# Side-chain swaps in a nanobody against a Flavobacterium histidine kinase

The nanobody covered an acidic helix, an adjoining loop and an exposed strand on a Flavobacterium histidine kinase, whose sequence here may represent a single domain. Every structure was predicted and every binding outcome inferred from those models, with nothing measured.

Target: MKTKGDIIIVEDDPDDWEVLLDVFDQVMDEHKYENRVIIFEDSTMVVDYLNECKADPFIIISDINMPFMNGYELQEKIHKDPLLGNKGTPYILMSTDNSTTNFFDNAAKSVQGYFNKPVDIDDYKVLITNLLSYWKKNLLPS

Starting nanobody: DVQLQESGGGLVQAGGSLRLSCAASGSIDDFTVLGWWRQAPGKEREFVARIHILRGIYLADSVKGRFTISIDSAENTLALQMNRLKPEDTAVYYCFAYRNRKYWGQGTQVTVSS

In silico complex, binder last:
């Protein structure tokens, strides 16, 4: 059940991590969504975790600027992975930079969104609601 | 729905120890975050300790070196071992769990007398 799969968030900043818990608590309650929300603080652990079948991803939402492996590098690793690259899981990048130059220079073709990271919790809720609503209606093969 | 039940609170003298336990109605391994928050009279609820699904343990600075958080998967419980207790640790302690939403227990009173 792809649309009932796990929501994967990659966020290394502890303050942003706690905001995301509040955002998802409110959005999931309002819409009665049951998806498990998994936040990775270390981007280097994501591919191995997903390959060990510990999660069944519905969507991946990642920061760009992270230590050791940035959001572009993580997306590339997922895209090239023999098992994960074929699943068609949407990959969304969150940027603190208003410029799209780095995106066009770095992103692989399988990025499904590129957004400015909201600073206001209400704007964050709107963004997350729109992303989840869109992809829950999207009829991708499982 | 998830139900959380705390136990192990009580009265203890400063320097003493208590162990809190939290029983969960669903499988404790399904939660992405488990933890303890506390609330003293007239104050806002504050973070004490949490465990992340990837086994990251996080403790508030005020309790580092004194408190230990752990999971017992066989008993399906979350525990908080509190050592070298201080009067400022006096509060209602709440068990916390997160899966798709936040879940809270009803709380257990811890009172540390000087």
């Amino acid at each position: 059940m792809k649309t009932k799969g796990d929501i994967i968030i990659v966020e290394d900043d502890p303050d942003d991590w706690e905001v995301l818990l509040d955002v998802f608590d409110q959005v999931m309650d309002e819409h009665k969504y049951e998806n498990r929300v998994i936040i990775f603080e270390d981007s280097t652990m994501v591919v191995d975790y997903l390959n060990e079948c510990k999660a069944d991803p519905f969507i991946i939402i990642s920061d760009i600027n992270m230590p050791f492996m940035n959001g572009y590098e993580l997306q590339e690793k997922i895209h090239k992975d023999p098992l994960l690259g074929n699943k068609g899981t949407p990959y969304i990048l969150m940027s603190t930079d208003n410029s799209t130059t780095n995106f066009f220079d770095n992103a692989a073709k399988s990025v499904q969104g590129y957004f400015n990271k909201p600073v206001d919790i209400d704007d964050y809720k709107v963004l997350i609601t729109n992303l989840l609503s869109y992809w829950k209606k999207n009829l991708l093969p499982s | 729905d998830v139900q959380l039940q705390e136990s192990g609170g009580g009265l203890v003298q400063a320097g003493g120890s208590l162990r809190l336990s939290c029983a969960a109605s669903g499988s404790i391994d399904d939660f992405t975050v488990l933890g303890w928050w506390r609330q003293a009279p007239g104050k806002e609820r504050e973070f004490v300790a949490r465990i992340h699904i990837l086994r990251g343990i996080y403790l508030a600075d005020s309790v580092k070196g004194r408190f230990t958080i752990s999971i017992d998967s066989a008993e399906n419980t979350l525990a908080l071992q509190m050592n070298r207790l201080k009067p400022e640790d006096t509060a209602v302690y709440y068990c916390f769990a997160y899966r798709n939403r936040k879940y809270w227990g009803q709380g257990t009173q811890v009172t540390v007398s000087s």

Numbering is sequential along each chain and follows no antibody scheme. Each candidate was built from the baseline, the best design up to that point, and compared with it.

## Candidate 1: Y58T and R101I

Together, Y58T and R101I were predicted to destabilize the complex severely. Binder Tyr58 had hydrogen-bonded to target Glu41, and binder Arg101 had formed a salt bridge with target Asp29. Both interactions may have been lost, but the variant could not be placed reliably.

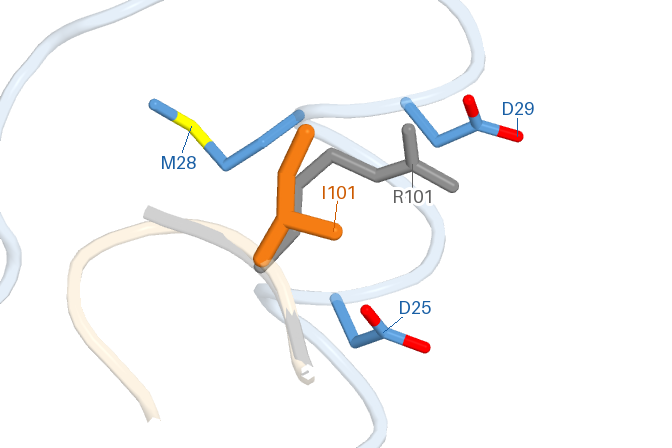
R101I overlaid on the baseline pose, with the old side chain gray, the new one orange, and target Asp25, Met28 and Asp29 blue. Here and below, any dashes link polar atoms that lie close in one sampled model; the text counts only contacts that most of the models share.

## Candidate 2: L54I and N100T

L54I with N100T was predicted to be harmless, leaving the baseline in place. Isoleucine kept leucine's contacts with target Phe40 and Tyr49 and added Ile38. Threonine traded asparagine's hydrogen bond to the target's Tyr33 backbone for bonds to the Glu34 and Asn35 backbone, without evident benefit.

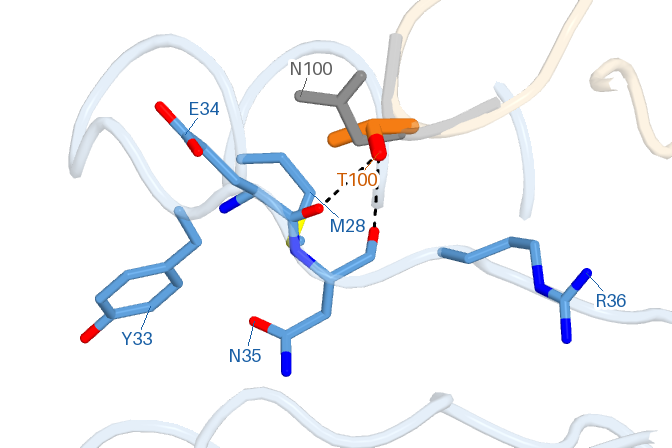
N100T beside target Met28, Tyr33, Glu34 and Asn35.

## Candidate 3: Y98F

Y98F was a predicted gain and entered the baseline. Both rings lay against target Leu21 and Val37, so the contacts did not explain the difference. Perhaps this greasy patch made the tyrosine hydroxyl costly to bury.

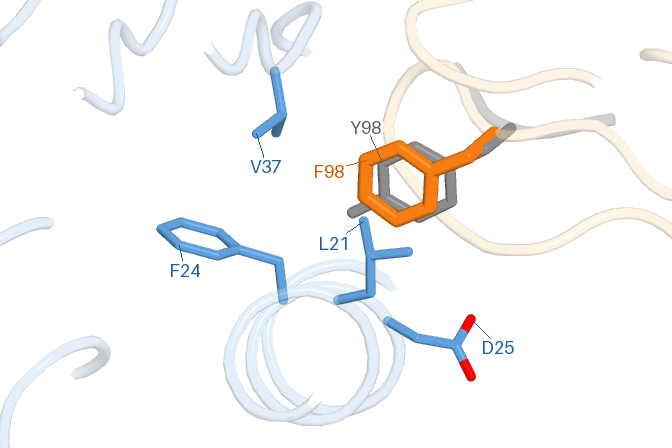
Y98F among target Leu21, Phe24, Asp25 and Val37.

## Candidate 4: R101W

The calculation strongly disfavored R101W. Arginine had rested on target Asp25 and paired with Asp29, whereas the variant found no convincing placement. In this background, a neutral ring apparently could not make up for the salt bridge.

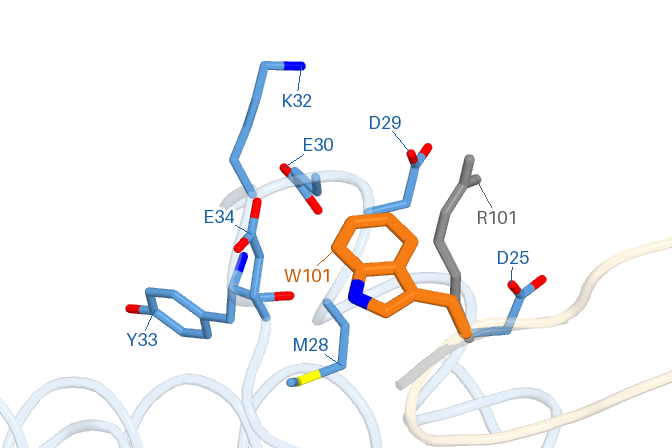
R101W superimposed on the baseline pose near target Asp25, Met28, Asp29 and Lys32.

## Candidate 5: N100R

N100R was inferior by the score. Arginine preserved the hydrogen bond to the target's Tyr33 backbone and reached Met28, but binder Lys102 stopped packing against target Asp22. That disturbance may have outweighed the added contact.

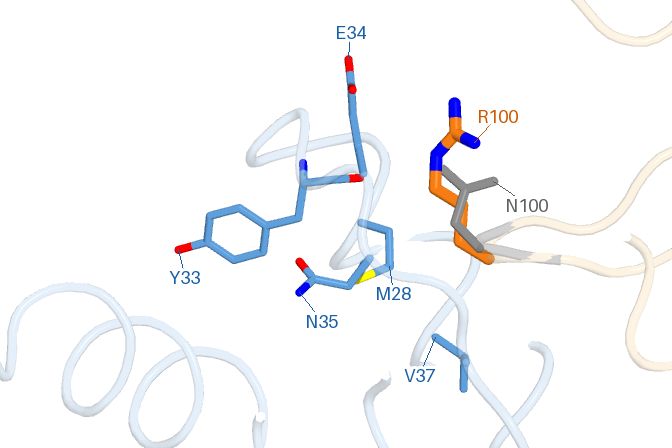
N100R with target Met28, Tyr33 and Glu34.

## Candidate 6: K102P

K102P brought a predicted loss. Proline still touched target Leu21 and Asp25 but, lacking both a charge and a backbone NH, gave up the Asp22 salt bridge and the Asp25 hydrogen bond. Extra packing by binder Phe96 and Phe98 seemingly did not compensate.

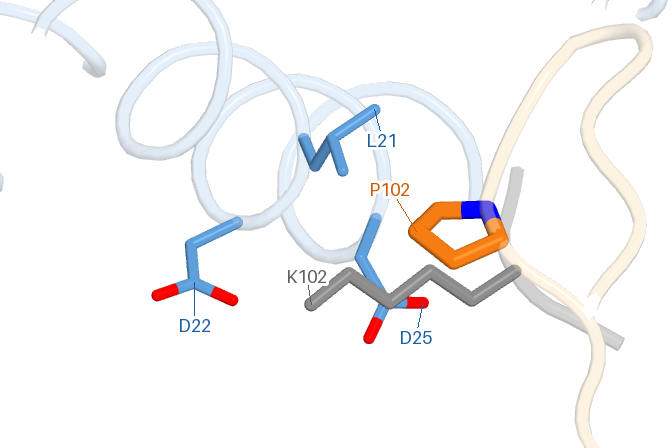
K102P facing target Leu21, Asp22 and Asp25.

## Candidate 7: N100L

N100L was predicted to be very harmful. No dependable pose emerged, plausibly because leucine's side chain could not replace asparagine's hydrogen bond to the target's Tyr33 backbone.

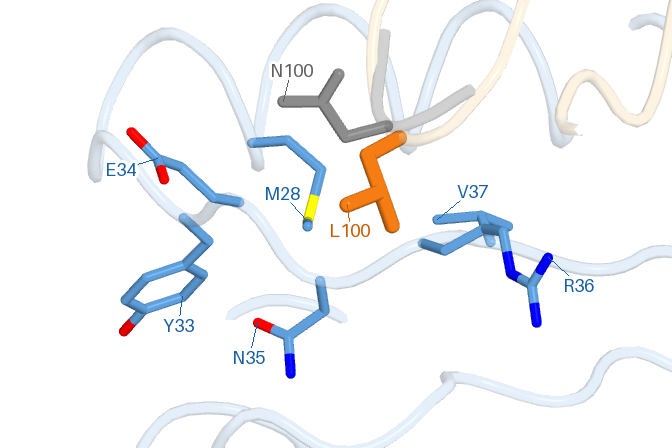
N100L laid onto the baseline pose beside target Tyr33, Glu34 and Asn35.

## Candidate 8: Y58H and N100R

Combining Y58H and N100R produced a large predicted loss. Histidine kept the hydrogen bond to target Glu41 but lost tyrosine's packing, while arginine touched target Met28 and Glu34 without bonding to the loop backbone. Since N100R alone had cost less, Y58H probably added to the damage.

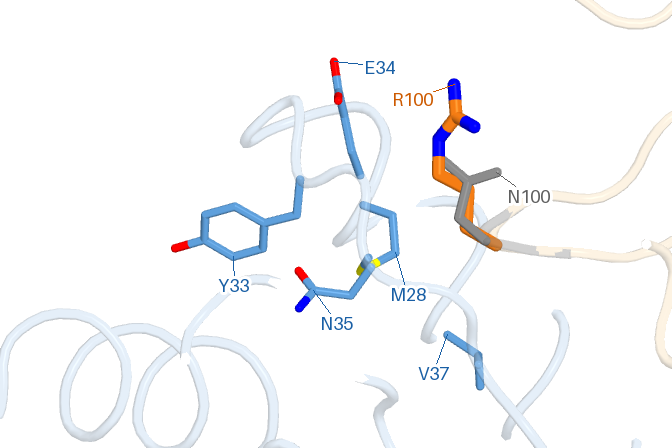
N100R in the double swap, near target Met28, Tyr33 and Glu34.

## Candidate 9: H52T, R99I and R101W

H52T, R99I and R101W were jointly predicted to stabilize the complex, and all three were carried forward. Threonine retained the hydrogen bond to target Glu41 but left Trp17. Isoleucine preserved the packing on target Arg36 and the backbone pairing with Val37, while removing a positive charge beside that arginine. Tryptophan gave up the salt bridge and spread across target Asp25, Met28, Asp29 and Lys32.

Elsewhere, binder Tyr58 lost its bond to target Glu41. Given how R101W had fared alone, its companions presumably helped accommodate it, though no single swap could be credited.

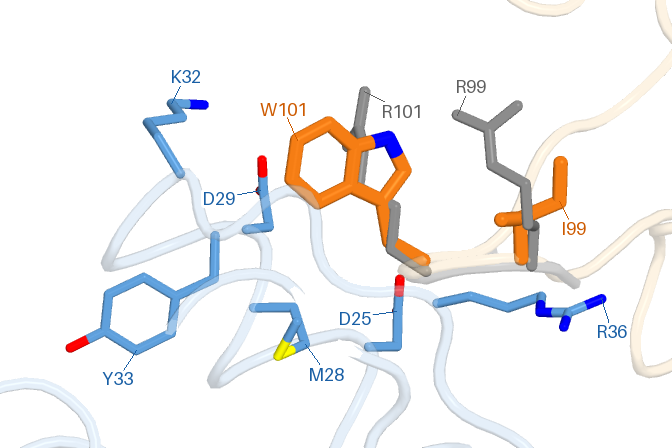
R101W and R99I against target Asp25, Met28, Asp29, Lys32 and Arg36.

## Candidate 10: F96M and N100R

F96M plus N100R was superior by the score and became the baseline. Methionine only grazed target Leu21, where phenylalanine had packed. Arginine lay along target Met28 and Glu34, replacing the bond to the Tyr33 backbone with bonds to the Glu34 and Asn35 backbone. The contrast with candidate 5 could reflect F96M or the intervening swaps, including the neighboring tryptophan.

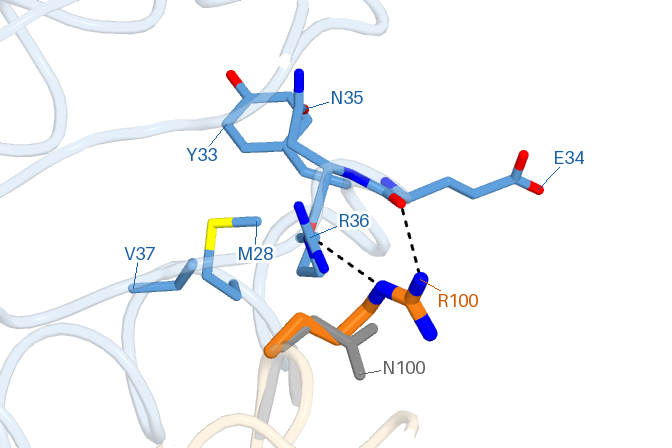
N100R alongside target Met28, Tyr33, Glu34 and Asn35.

## Candidate 11: T52S, Y58F and I99L

The calculation was essentially indifferent to T52S, Y58F and I99L, so none was kept. Serine still bonded to target Glu41 and now touched Trp17, phenylalanine stayed on Pro14, and leucine maintained the contacts with Arg36 and Val37. These conservative swaps appeared to preserve the essential chemistry.

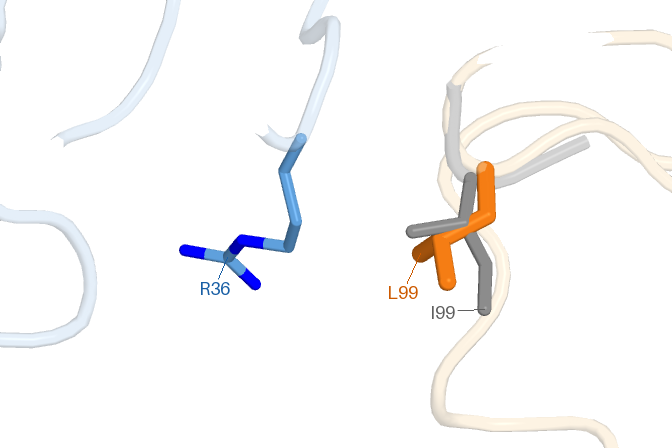
I99L next to target Arg36.

## Candidate 12: L54R

L54R was far inferior by the score. Leucine had nestled against target Phe40, Met45 and Tyr49, of which arginine kept only Tyr49. A new salt bridge to target Glu52 was apparently a poor exchange for that hydrophobic packing.

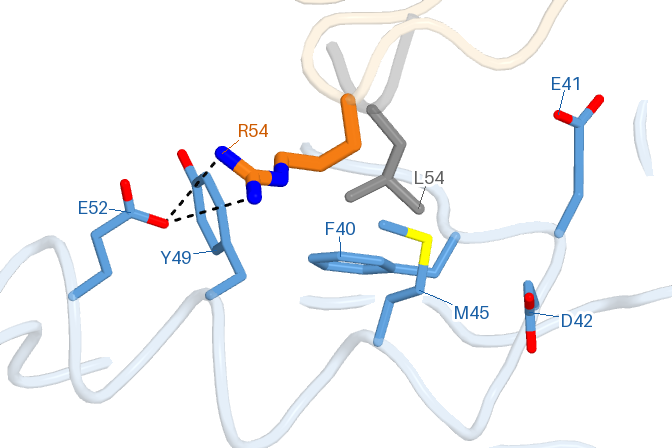
L54R with target Phe40, Met45, Tyr49 and Glu52.

## Candidate 13: R50W, T52S and Y58F

R50W, T52S and Y58F were predicted to destabilize the complex greatly, and the pose became uncertain. Binder Arg50 had lain against target Trp17 and formed a salt bridge with Glu18. Its replacement was the likeliest cause, as the other two swaps had been tolerated in candidate 11, although R50W was never tested alone.

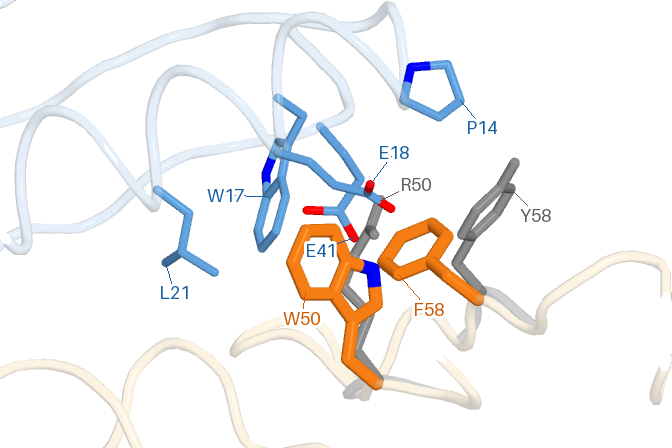
R50W and Y58F mapped onto the baseline pose near target Pro14, Trp17 and Glu18.

## Candidate 14: F98K

A steep predicted loss followed F98K, with no trustworthy pose. Phenylalanine had covered target Leu21, Asp25 and Val37. Lysine would probably have buried a charge in a largely nonpolar site, despite the nearby aspartate.

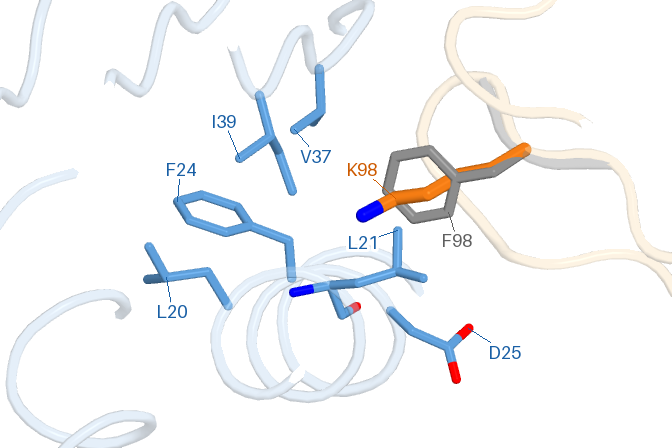
F98K overlaid on the baseline pose among target Leu21, Phe24, Asp25 and Val37.

## Candidate 15: D30E, G56N and K102E

D30E, G56N and K102E were heavily disfavored by the calculation, which settled on no clear arrangement. Binder Asp30 and Gly56 had made little or no contact, whereas Lys102 had engaged target Asp22 and Asp25. Charge reversal beside those acids was a plausible cause, but was not isolated.

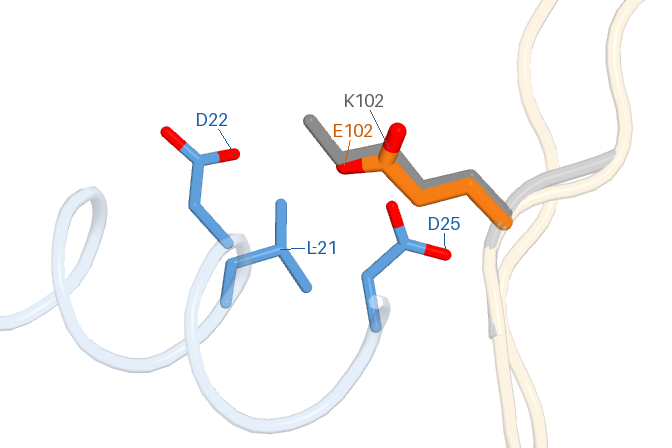
K102E set onto the baseline pose opposite target Leu21, Asp22 and Asp25.

## Candidate 16: T32N and L54V

T32N with L54V was predicted to be highly harmful and left the placement unresolved. Binder Thr32 had packed along target Arg36, Val37 and Ile38 and bonded to the Val37 backbone. Asparagine may have fitted that strand poorly, or valine may have fallen short of the target's Phe40 patch.

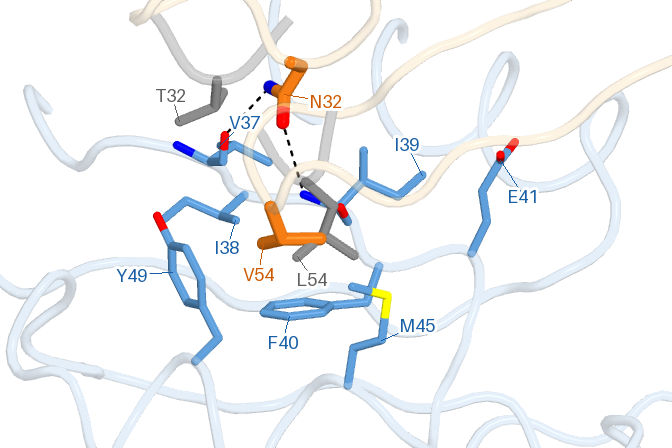
L54V and T32N superimposed on the baseline pose beside target Val37, Ile38, Phe40 and Tyr49.

## The resulting design

Candidate 10 was the best overall, carrying H52T, F96M, Y98F, R99I, N100R and R101W. It was far superior to the start by the score, and its interface was predicted with confidence.

Final nanobody: DVQLQESGGGLVQAGGSLRLSCAASGSIDDFTVLGWWRQAPGKEREFVARITILRGIYLADSVKGRFTISIDSAENTLALQMNRLKPEDTAVYYCMAFIRWKYWGQGTQVTVSS

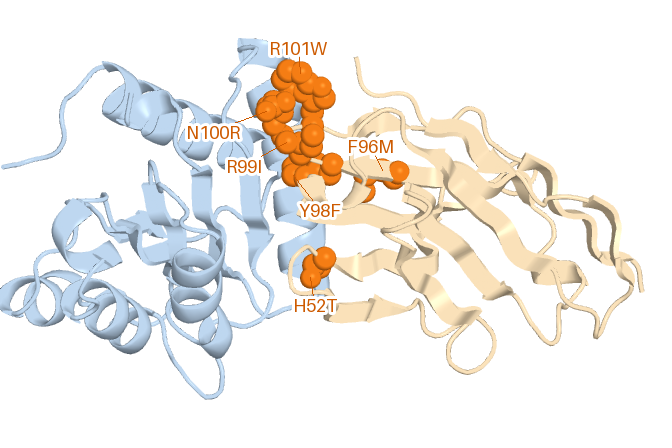
The final complex, with the target pale blue, the binder pale orange and side chains differing from the start as orange spheres.

## What this target wanted

The predictions favored two hydrophobic anchors on the binder: Phe98 against target Leu21 and Val37, and Leu54 against target Phe40, Met45 and Tyr49. They also favored positive charges facing the acidic helix, with binder Arg50 and Lys102 meeting target Glu18 and Asp22. Binder Thr32 and the backbone of position 99 held the target strand at Val37, while a small hydroxyl side chain at binder position 52 suited target Glu41.

Binder position 100 appeared to need a hydrogen-bond donor for the target's loop backbone. Arginine there and tryptophan at 101 were favored only in combination with other swaps. The calculations argued against charging either hydrophobic anchor or placing leucine at 100 or proline at 102 and, less directly, against replacing Arg50 or making position 102 acidic.